The target was a heme oxygenase-like protein from Mucilaginibacter. Its binding site lay across several helices, mixing nonpolar patches with charged and polar side chains. The labels of better and poorer binding here rest on scoring the interfaces of predicted structures, so neither structures nor outcomes were measured.

Target sequence: MLAEQLKHDTLESHQALEKILITKIRAIRSTNDYINLLQLFYTYFGGLEKQMSTMLVSDILPDYHDRRKAASLAEDITALGATPAELAATGSLPVLGSVPAALGALYVIEGSTLGGQVISRMIAGQLTLPEQLGLSFFTGYGAETQPMWQKFKNSINGLALTPEEALAMIDAARETFVKFKKWMDSHG

Starting minibinder, the first baseline: NPEESEERVEEVKEEVEEEVRERLEEGPMTPDQMVKVAREILDEVGGFSEDEILFVILYILWENT

A model of the two together, with the target as the first chain:
Amino acid sequence: MLAEQLKHDTLESHQALEKILITKIRAIRSTNDYINLLQLFYTYFGGLEKQMSTMLVSDILPDYHDRRKAASLAEDITALGATPAELAATGSLPVLGSVPAALGALYVIEGSTLGGQVISRMIAGQLTLPEQLGLSFFTGYGAETQPMWQKFKNSINGLALTPEEALAMIDAARETFVKFKKWMDSHG
Amino acid sequence: NPEESEERVEEVKEEVEEEVRERLEEGPMTPDQMVKVAREILDEVGGFSEDEILFVILYILWENT
Repeated sequence: MLAEQLKHDTLESHQALEKILITKIRAIRSTNDYINLLQLFYTYFGGLEKQMSTMLVSDILPDYHDRRKAASLAEDITALGATPAELAATGSLPVLGSVPAALGALYVIEGSTLGGQVISRMIAGQLTLPEQLGLSFFTGYGAETQPMWQKFKNSINGLALTPEEALAMIDAARETFVKFKKWMDSHG
Repeated sequence: NPEESEERVEEVKEEVEEEVRERLEEGPMTPDQMVKVAREILDEVGGFSEDEILFVILYILWENT
């Protein structure tokens, strides 16, 4: 199944990113520290979204409009009293020049939602934030998060991709993890 | 030492995976239930940093959802 192949073939790059992310999350001591984390997510995912939104307007993923967008990060940043920063330049991002590549990047974004809920609770506790203030992105889809993730994986597994298209998806997912790690290393 | 610490993390990941697998044979688990199992084993074995605990928790969720 393609979703299982994606998980397997990106595990190393995913874990490398998570080690950096965990260190940053554990170091959050103030609202400003949390805003800095939100900016890293916003600038990177917002840049990815700019590419993906032109590719994913078709019937390939009919529920794309229902999926979490970078606007949640912008809203969280604004709610905490800051201004969303400029999106990452295209040279800092994977090139998503095809629908399979865009779906590979979206796999990374959607796959983070369950882990994001753990992160959300942790940040709320570390900062004693009022409930839901600045946490809409990491809350994911709330109770619907696991169903939304399963639905995305089912959509991926239902695609009739050529071997080259499947490779493009996997390569884009891996590159999304790798370049996000690089983004966090250079801007954190 | 970092090599010993990584080895300990890998060993406990295998222990948590085995326990989650056994419970999944009994019926479906929610993400919160998986986190609880991981937490209990990590606490029982002890000696893990907070970073290592979070890493194992996120790994277990990723592998089983």

Every swap was in the binder, which faced the target mainly with its third helix.

## Mutant 1

Leucine in place of Pro31, with tyrosine in place of Phe55, improved predicted binding. On the second helix, proline had touched the target's Leu114 and Gln146; leucine reached Gln117, Thr145 and Gln146, and made a backbone hydrogen bond to the last. Unlike proline, leucine has a backbone NH to donate. On the third helix, Tyr55 stayed against the target's Ile22 and hydrogen-bonded to Gln15. Either swap could have helped, and both entered the baseline.

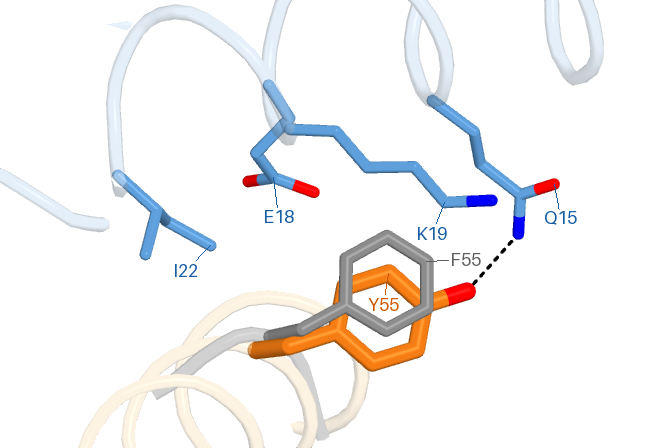
Tyrosine in place of Phe55 near target Gln15 and Ile22, with the old side chain gray, the new orange and target residues blue. In every panel, a dashed line is a polar contact in that particular model; the text goes by what most predictions agree on, which may be fewer bonds.

## Mutant 2

Alanine in place of Glu50, serine in place of Asp51 and asparagine in place of Thr65 made a far poorer predicted binder. It could not be placed reliably on the target. Both acids had met the target's Arg26, Asp51 through a salt bridge, so losing their charge was one possible cause.

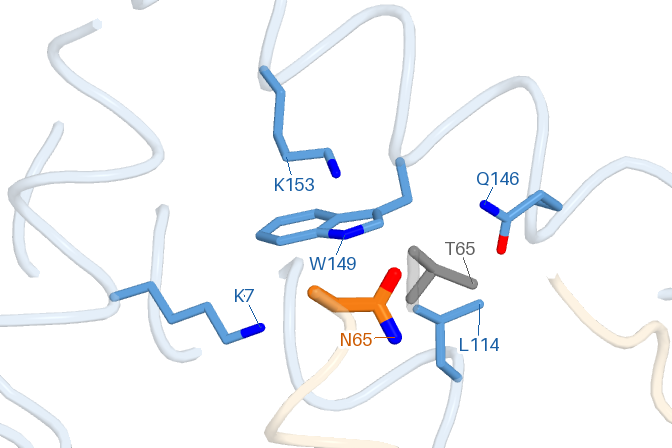
Asparagine in place of Thr65, with target Leu114, Gln146 and Lys153.

## Mutant 3

With arginine in place of Tyr55 and valine in place of Thr65, predicted binding was essentially unchanged. Arginine gave up the hydrogen bond to the target's Gln15 and brought positive charge near Lys19. Possibly in compensation, the terminal valine added contact with the target's Trp149, and binder Glu63 formed a salt bridge to Lys7. The baseline stayed.

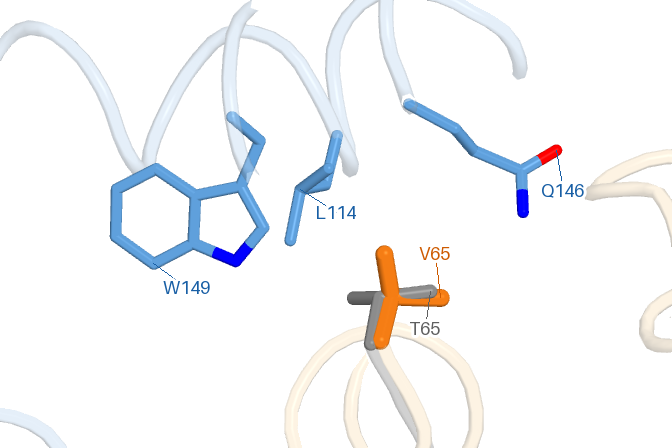
Valine in place of Thr65, with target Leu114 and Trp149.

## Mutant 4

Valine in place of Leu58, isoleucine in place of Leu61 and leucine in place of Glu63 were predicted to weaken binding greatly. Leu58, midway along the third helix, had lain against the target's Glu18, Ile22 and Gly115. The shorter valine reached only Glu18, suggesting an underfilled hollow. Ile61 met the target's Leu114, and position 63 kept its backbone bond to Lys7.

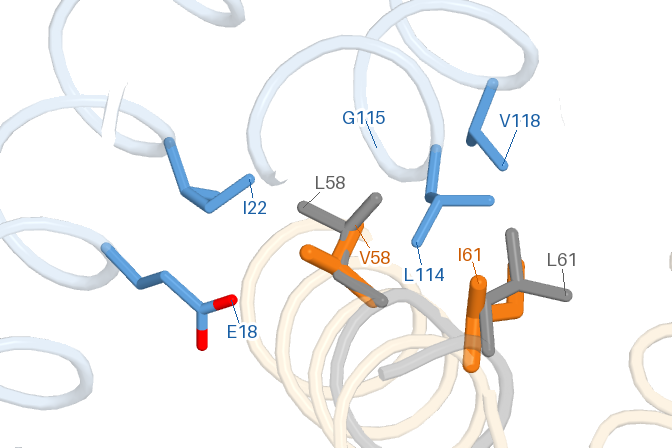
Valine in place of Leu58 and isoleucine in place of Leu61, with target Glu18, Ile22 and Leu114.

## Mutant 5

Predicted binding fell sharply with asparagine in place of Leu54 and valine in place of Leu61. Leu54 had spanned the target's Ile22, Arg26 and Met122, whereas asparagine retained only Met122. Val61 settled against the target's Leu114 and Val118. The lost coverage may have mattered, though neither swap was isolated.

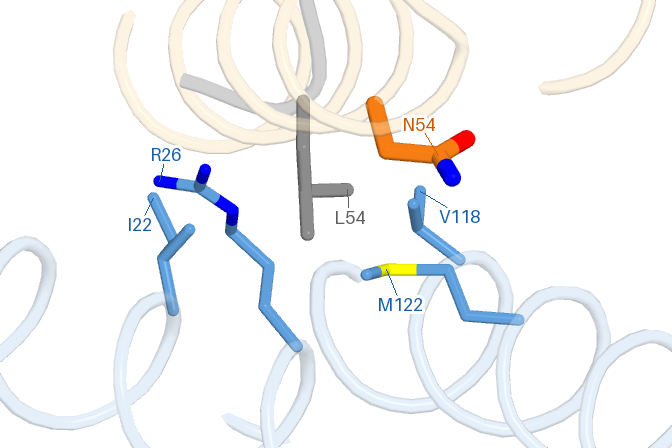
Asparagine in place of Leu54, with target Ile22, Arg26 and Met122.

## Mutant 6

Glutamine in place of Leu31, valine in place of Leu54 and asparagine in place of Leu58 gave a much poorer predicted binder. No dependable arrangement emerged. Three interface leucines had become polar or shorter at once, plausibly removing too much nonpolar surface.

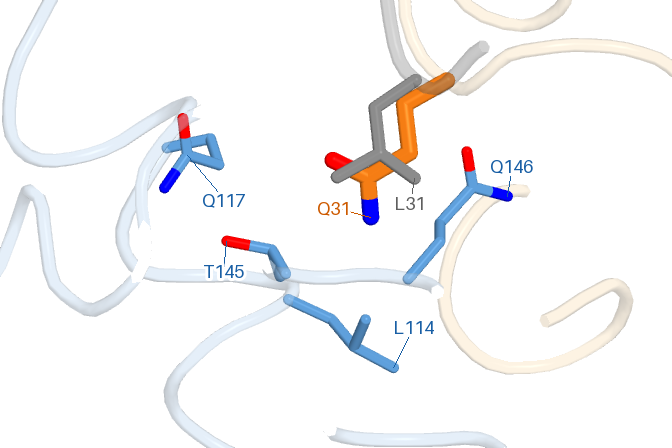
Glutamine in place of Leu31, with target Gln117, Thr145 and Gln146.

## Mutant 7

Valine in place of Met34, phenylalanine in place of Leu58 and tyrosine in place of Trp62 greatly reduced predicted binding. Trp62, near the third helix's end, had nestled among the target's Lys7, His14, Tyr107, Gly111, Leu114 and Trp149, hydrogen-bonding to His14. Tyrosine merely touched His14. Phe58 actually gained contacts, and Met34 had been peripheral, so the lost indole ring was the likeliest explanation.

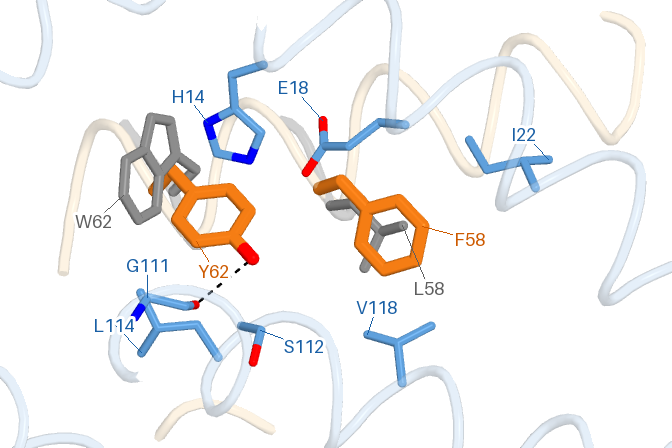
Tyrosine in place of Trp62 and phenylalanine in place of Leu58, with target His14, Ile22 and Gly111.

## Mutant 8

A far poorer predicted binder came from isoleucine in place of Val35 and glutamine in place of Leu58. Position 35 only grazed the target either way. Glutamine kept the target's Glu18 and Gly115 but lost Ile22, while binder Ile57 slipped off Val118. A polar amide probably suited this partly nonpolar hollow badly.

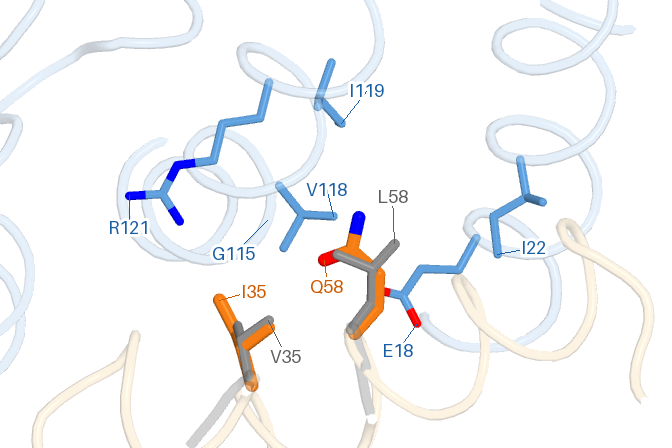
Glutamine in place of Leu58 and isoleucine in place of Val35, with target Ile22, Gly115 and Val118.

## Mutant 9

Alanine in place of Leu54, glutamine in place of Leu58 and phenylalanine in place of Tyr59 were predicted to weaken binding severely. Alanine still reached the target's Ile22 and Met122, though not Arg26, and position 59 had scarcely been involved. Gln58 again missed the target's Ile22, making it the common suspect.

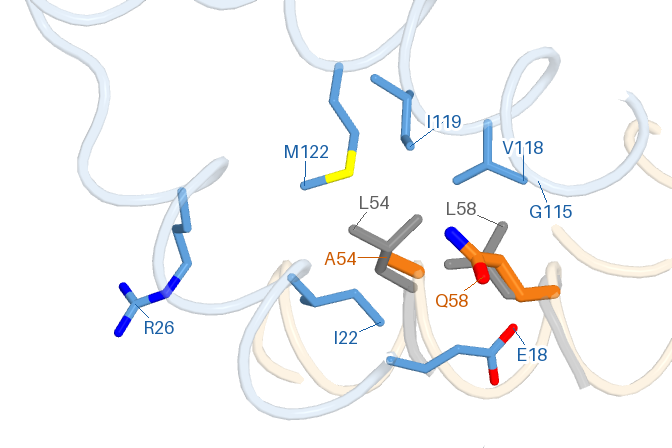
Glutamine in place of Leu58 and alanine in place of Leu54, with target Ile22 and Met122.

## Mutant 10

With glutamine in place of Glu50 and histidine in place of Leu58, predicted binding dropped steeply. The model found no convincing fit, leaving no new contacts to inspect. A rigid, polar ring may have been awkward beside the target's Ile22 and Gly115.

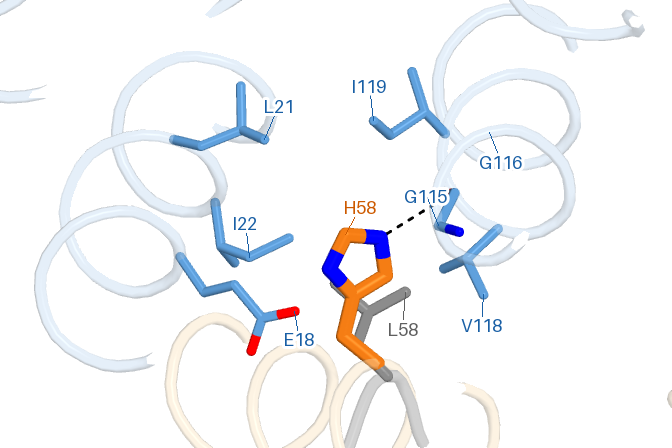
Histidine in place of Leu58, with target Glu18, Ile22 and Gly115.

## Mutant 11

Alanine in place of Leu31, glycine in place of Asp51 and glutamine in place of Glu63 reduced predicted binding. Positions 31 and 63 kept their backbone bonds, but alanine lost leucine's packing around the target's Gln117 and Thr145. Glycine gave up the salt bridge to the target's Arg26 and may have loosened the helix. Binder Trp62 also drew away from the target's Leu114 and Trp149.

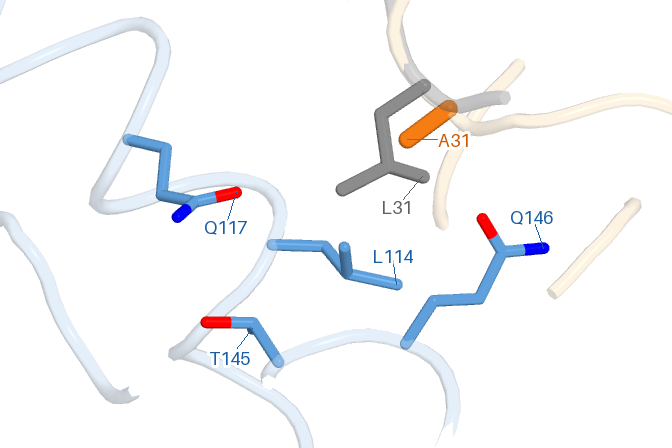
Alanine in place of Leu31, with target Gln117, Thr145 and Gln146.

## Mutant 12

Tyrosine in place of Glu50, with threonine in place of Leu58, produced a much poorer predicted binder. Its position on the target was uncertain. Threonine, short and polar, seemed unlikely to fill leucine's space, though the bulky ring introduced near the target's Arg26 could also have interfered.

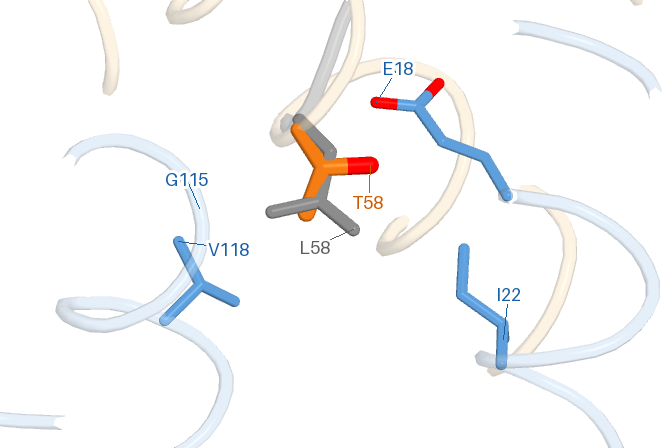
Threonine in place of Leu58, with target Glu18, Ile22 and Gly115.

## Mutant 13

Glutamine in place of Thr30 and leucine in place of Tyr55 were predicted to weaken binding. Loop position 30 remained marginal. Leu55 touched the target's Lys19 but lost Gln15 and Ile22, and binder Ile57 and Leu58 each shed a contact. Phenylalanine, tyrosine and arginine had all reached the target's Ile22, so length may have counted here.

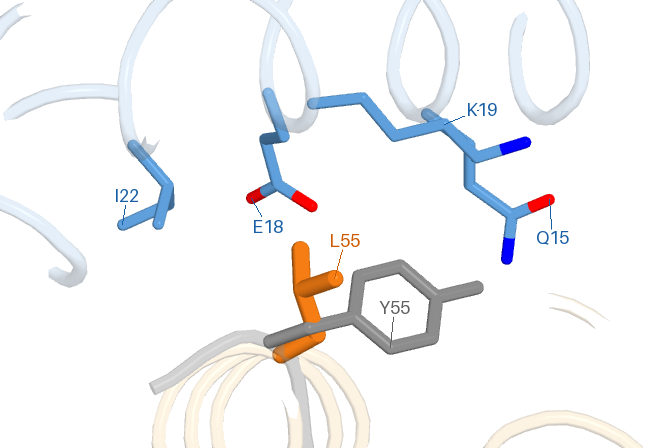
Leucine in place of Tyr55, with target Gln15, Lys19 and Ile22.

## Mutant 14

Predicted binding was greatly reduced by tyrosine in place of Leu31, leucine in place of Val35 and leucine in place of Glu50. No trustworthy complex resulted. Larger side chains might have crowded the second helix against the target, but contacts could not settle the cause.

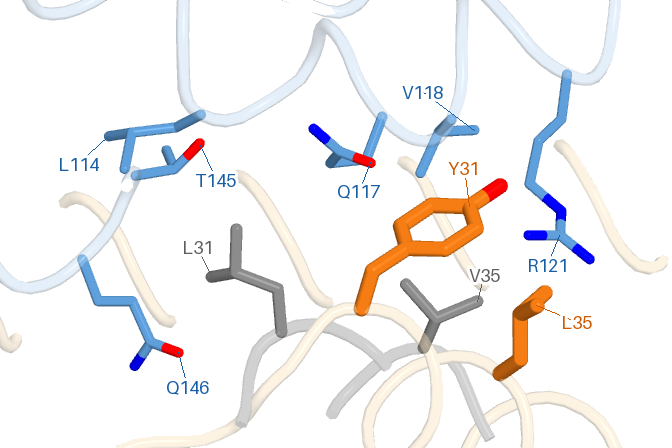
Tyrosine in place of Leu31 and leucine in place of Val35, laid onto the baseline's pose near target Gln117, Val118 and Gln146.

## Mutant 15

Alanine in place of Glu14, lysine in place of Arg21 and asparagine in place of Thr65 made a better predicted binder. The two first-helix positions had no lasting target contact. Asn65 kept threonine's contact with the target's Leu114 and backbone bond to Lys153, adding a hydrogen bond to Gln146 and a backbone bond to Trp149. Its amide plausibly secured the tail, although indirect help from the other swaps remained possible. Its presence here also pointed suspicion in mutant 2 toward the lost acids. All three swaps joined the baseline.

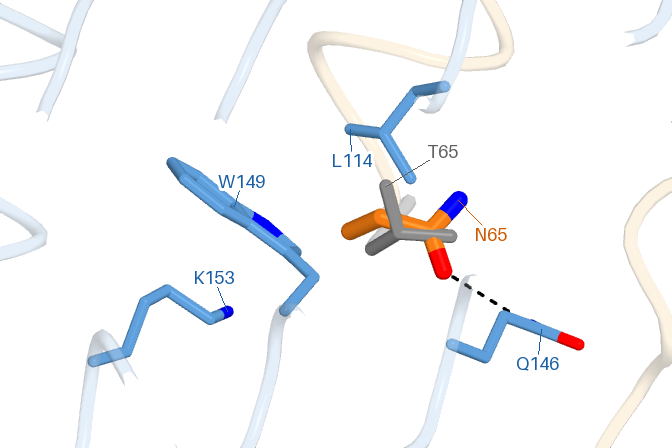
Asparagine in place of Thr65, with target Gln146, Trp149 and Lys153.

## Mutant 16

Asparagine in place of Glu50, serine in place of Leu54 and isoleucine in place of Leu61 left predicted binding about level. Serine still touched the target's Ile22 and Met122 and hydrogen-bonded to Arg26, perhaps offsetting the loss of binder Asp51's salt bridge. Asn50 stayed against the target's Arg26, and Ile61 met Leu114. Position 54 evidently could accept a small polar residue in this company. The baseline was retained.

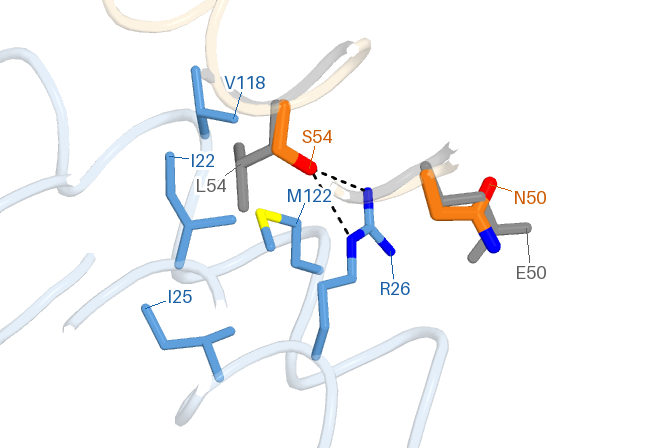
Serine in place of Leu54 and asparagine in place of Glu50, with target Ile22, Arg26 and Met122.

## Mutant 17

Valine in place of Leu54, alanine in place of Leu58 and aspartate in place of Glu63 were predicted to weaken binding drastically. Valine kept the target's Ile22 and Met122, and aspartate gained a salt bridge to Lys7. Alanine, however, only brushed the target's Glu18, probably leaving a gap that the new charge pair could not repay.

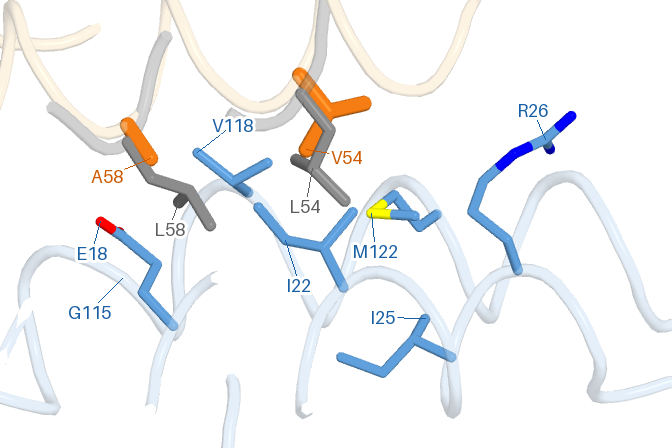
Valine in place of Leu54 and alanine in place of Leu58, with target Glu18, Ile22 and Met122.

## Mutant 18

With alanine in place of Met29 and tryptophan in place of Asn65, the design was a far poorer predicted binder. Binder positions 29, 31 and 65 all lost hydrogen bonds to the target's Gln146, although Trp65 lay against it. That network's loss may explain the decline, but either swap could have disturbed it.

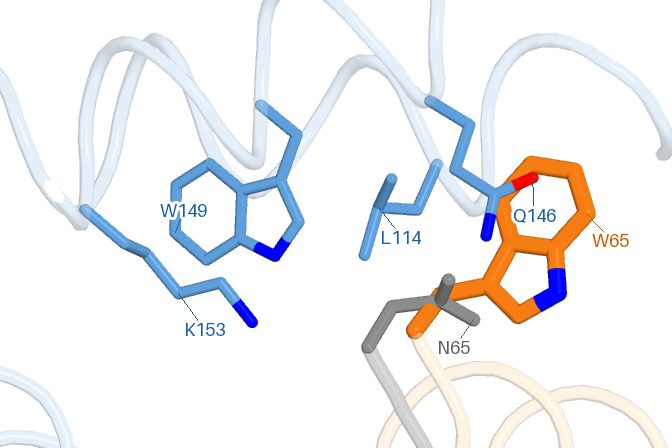
Tryptophan in place of Asn65, with target Leu114, Gln146 and Trp149.

## What the predictions favored

Mutant 15 was the best overall, with a confidently modelled interface. It carried Ala14, Lys21, Leu31, Tyr55 and Asn65.

Final sequence: NPEESEERVEEVKAEVEEEVKERLEEGPMTLDQMVKVAREILDEVGGFSEDEILYVILYILWENN

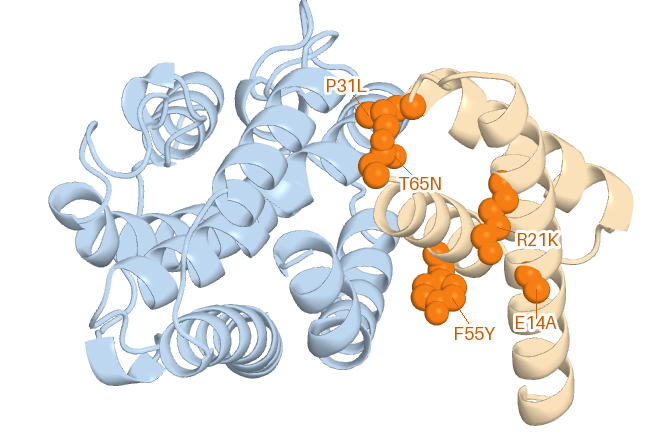
The final complex, with the target pale blue, the binder pale orange and side chains differing from the start as orange spheres.

The predictions favored a binder with leucine at 58, against the target's Ile22 and Gly115, and tryptophan at 62, between His14 and Trp149. Every mutant replacing Leu58 fared far worse, though each carried other swaps.

Around that core, they favored leucine at 31 and asparagine at 65, both hydrogen-bonded to the target's Gln146, with Met29 retained nearby. Position 55 suited a side chain long enough to reach the target's Ile22. Positions 50, 51 and 54 allowed some variation, provided a salt bridge or hydrogen bond still engaged the target's Arg26.

The changes to avoid, by these predictions, were short or polar residues at 58, a smaller ring at 62, removing both acids facing the target's Arg26, and disrupting the hydrogen bonds around its Gln146.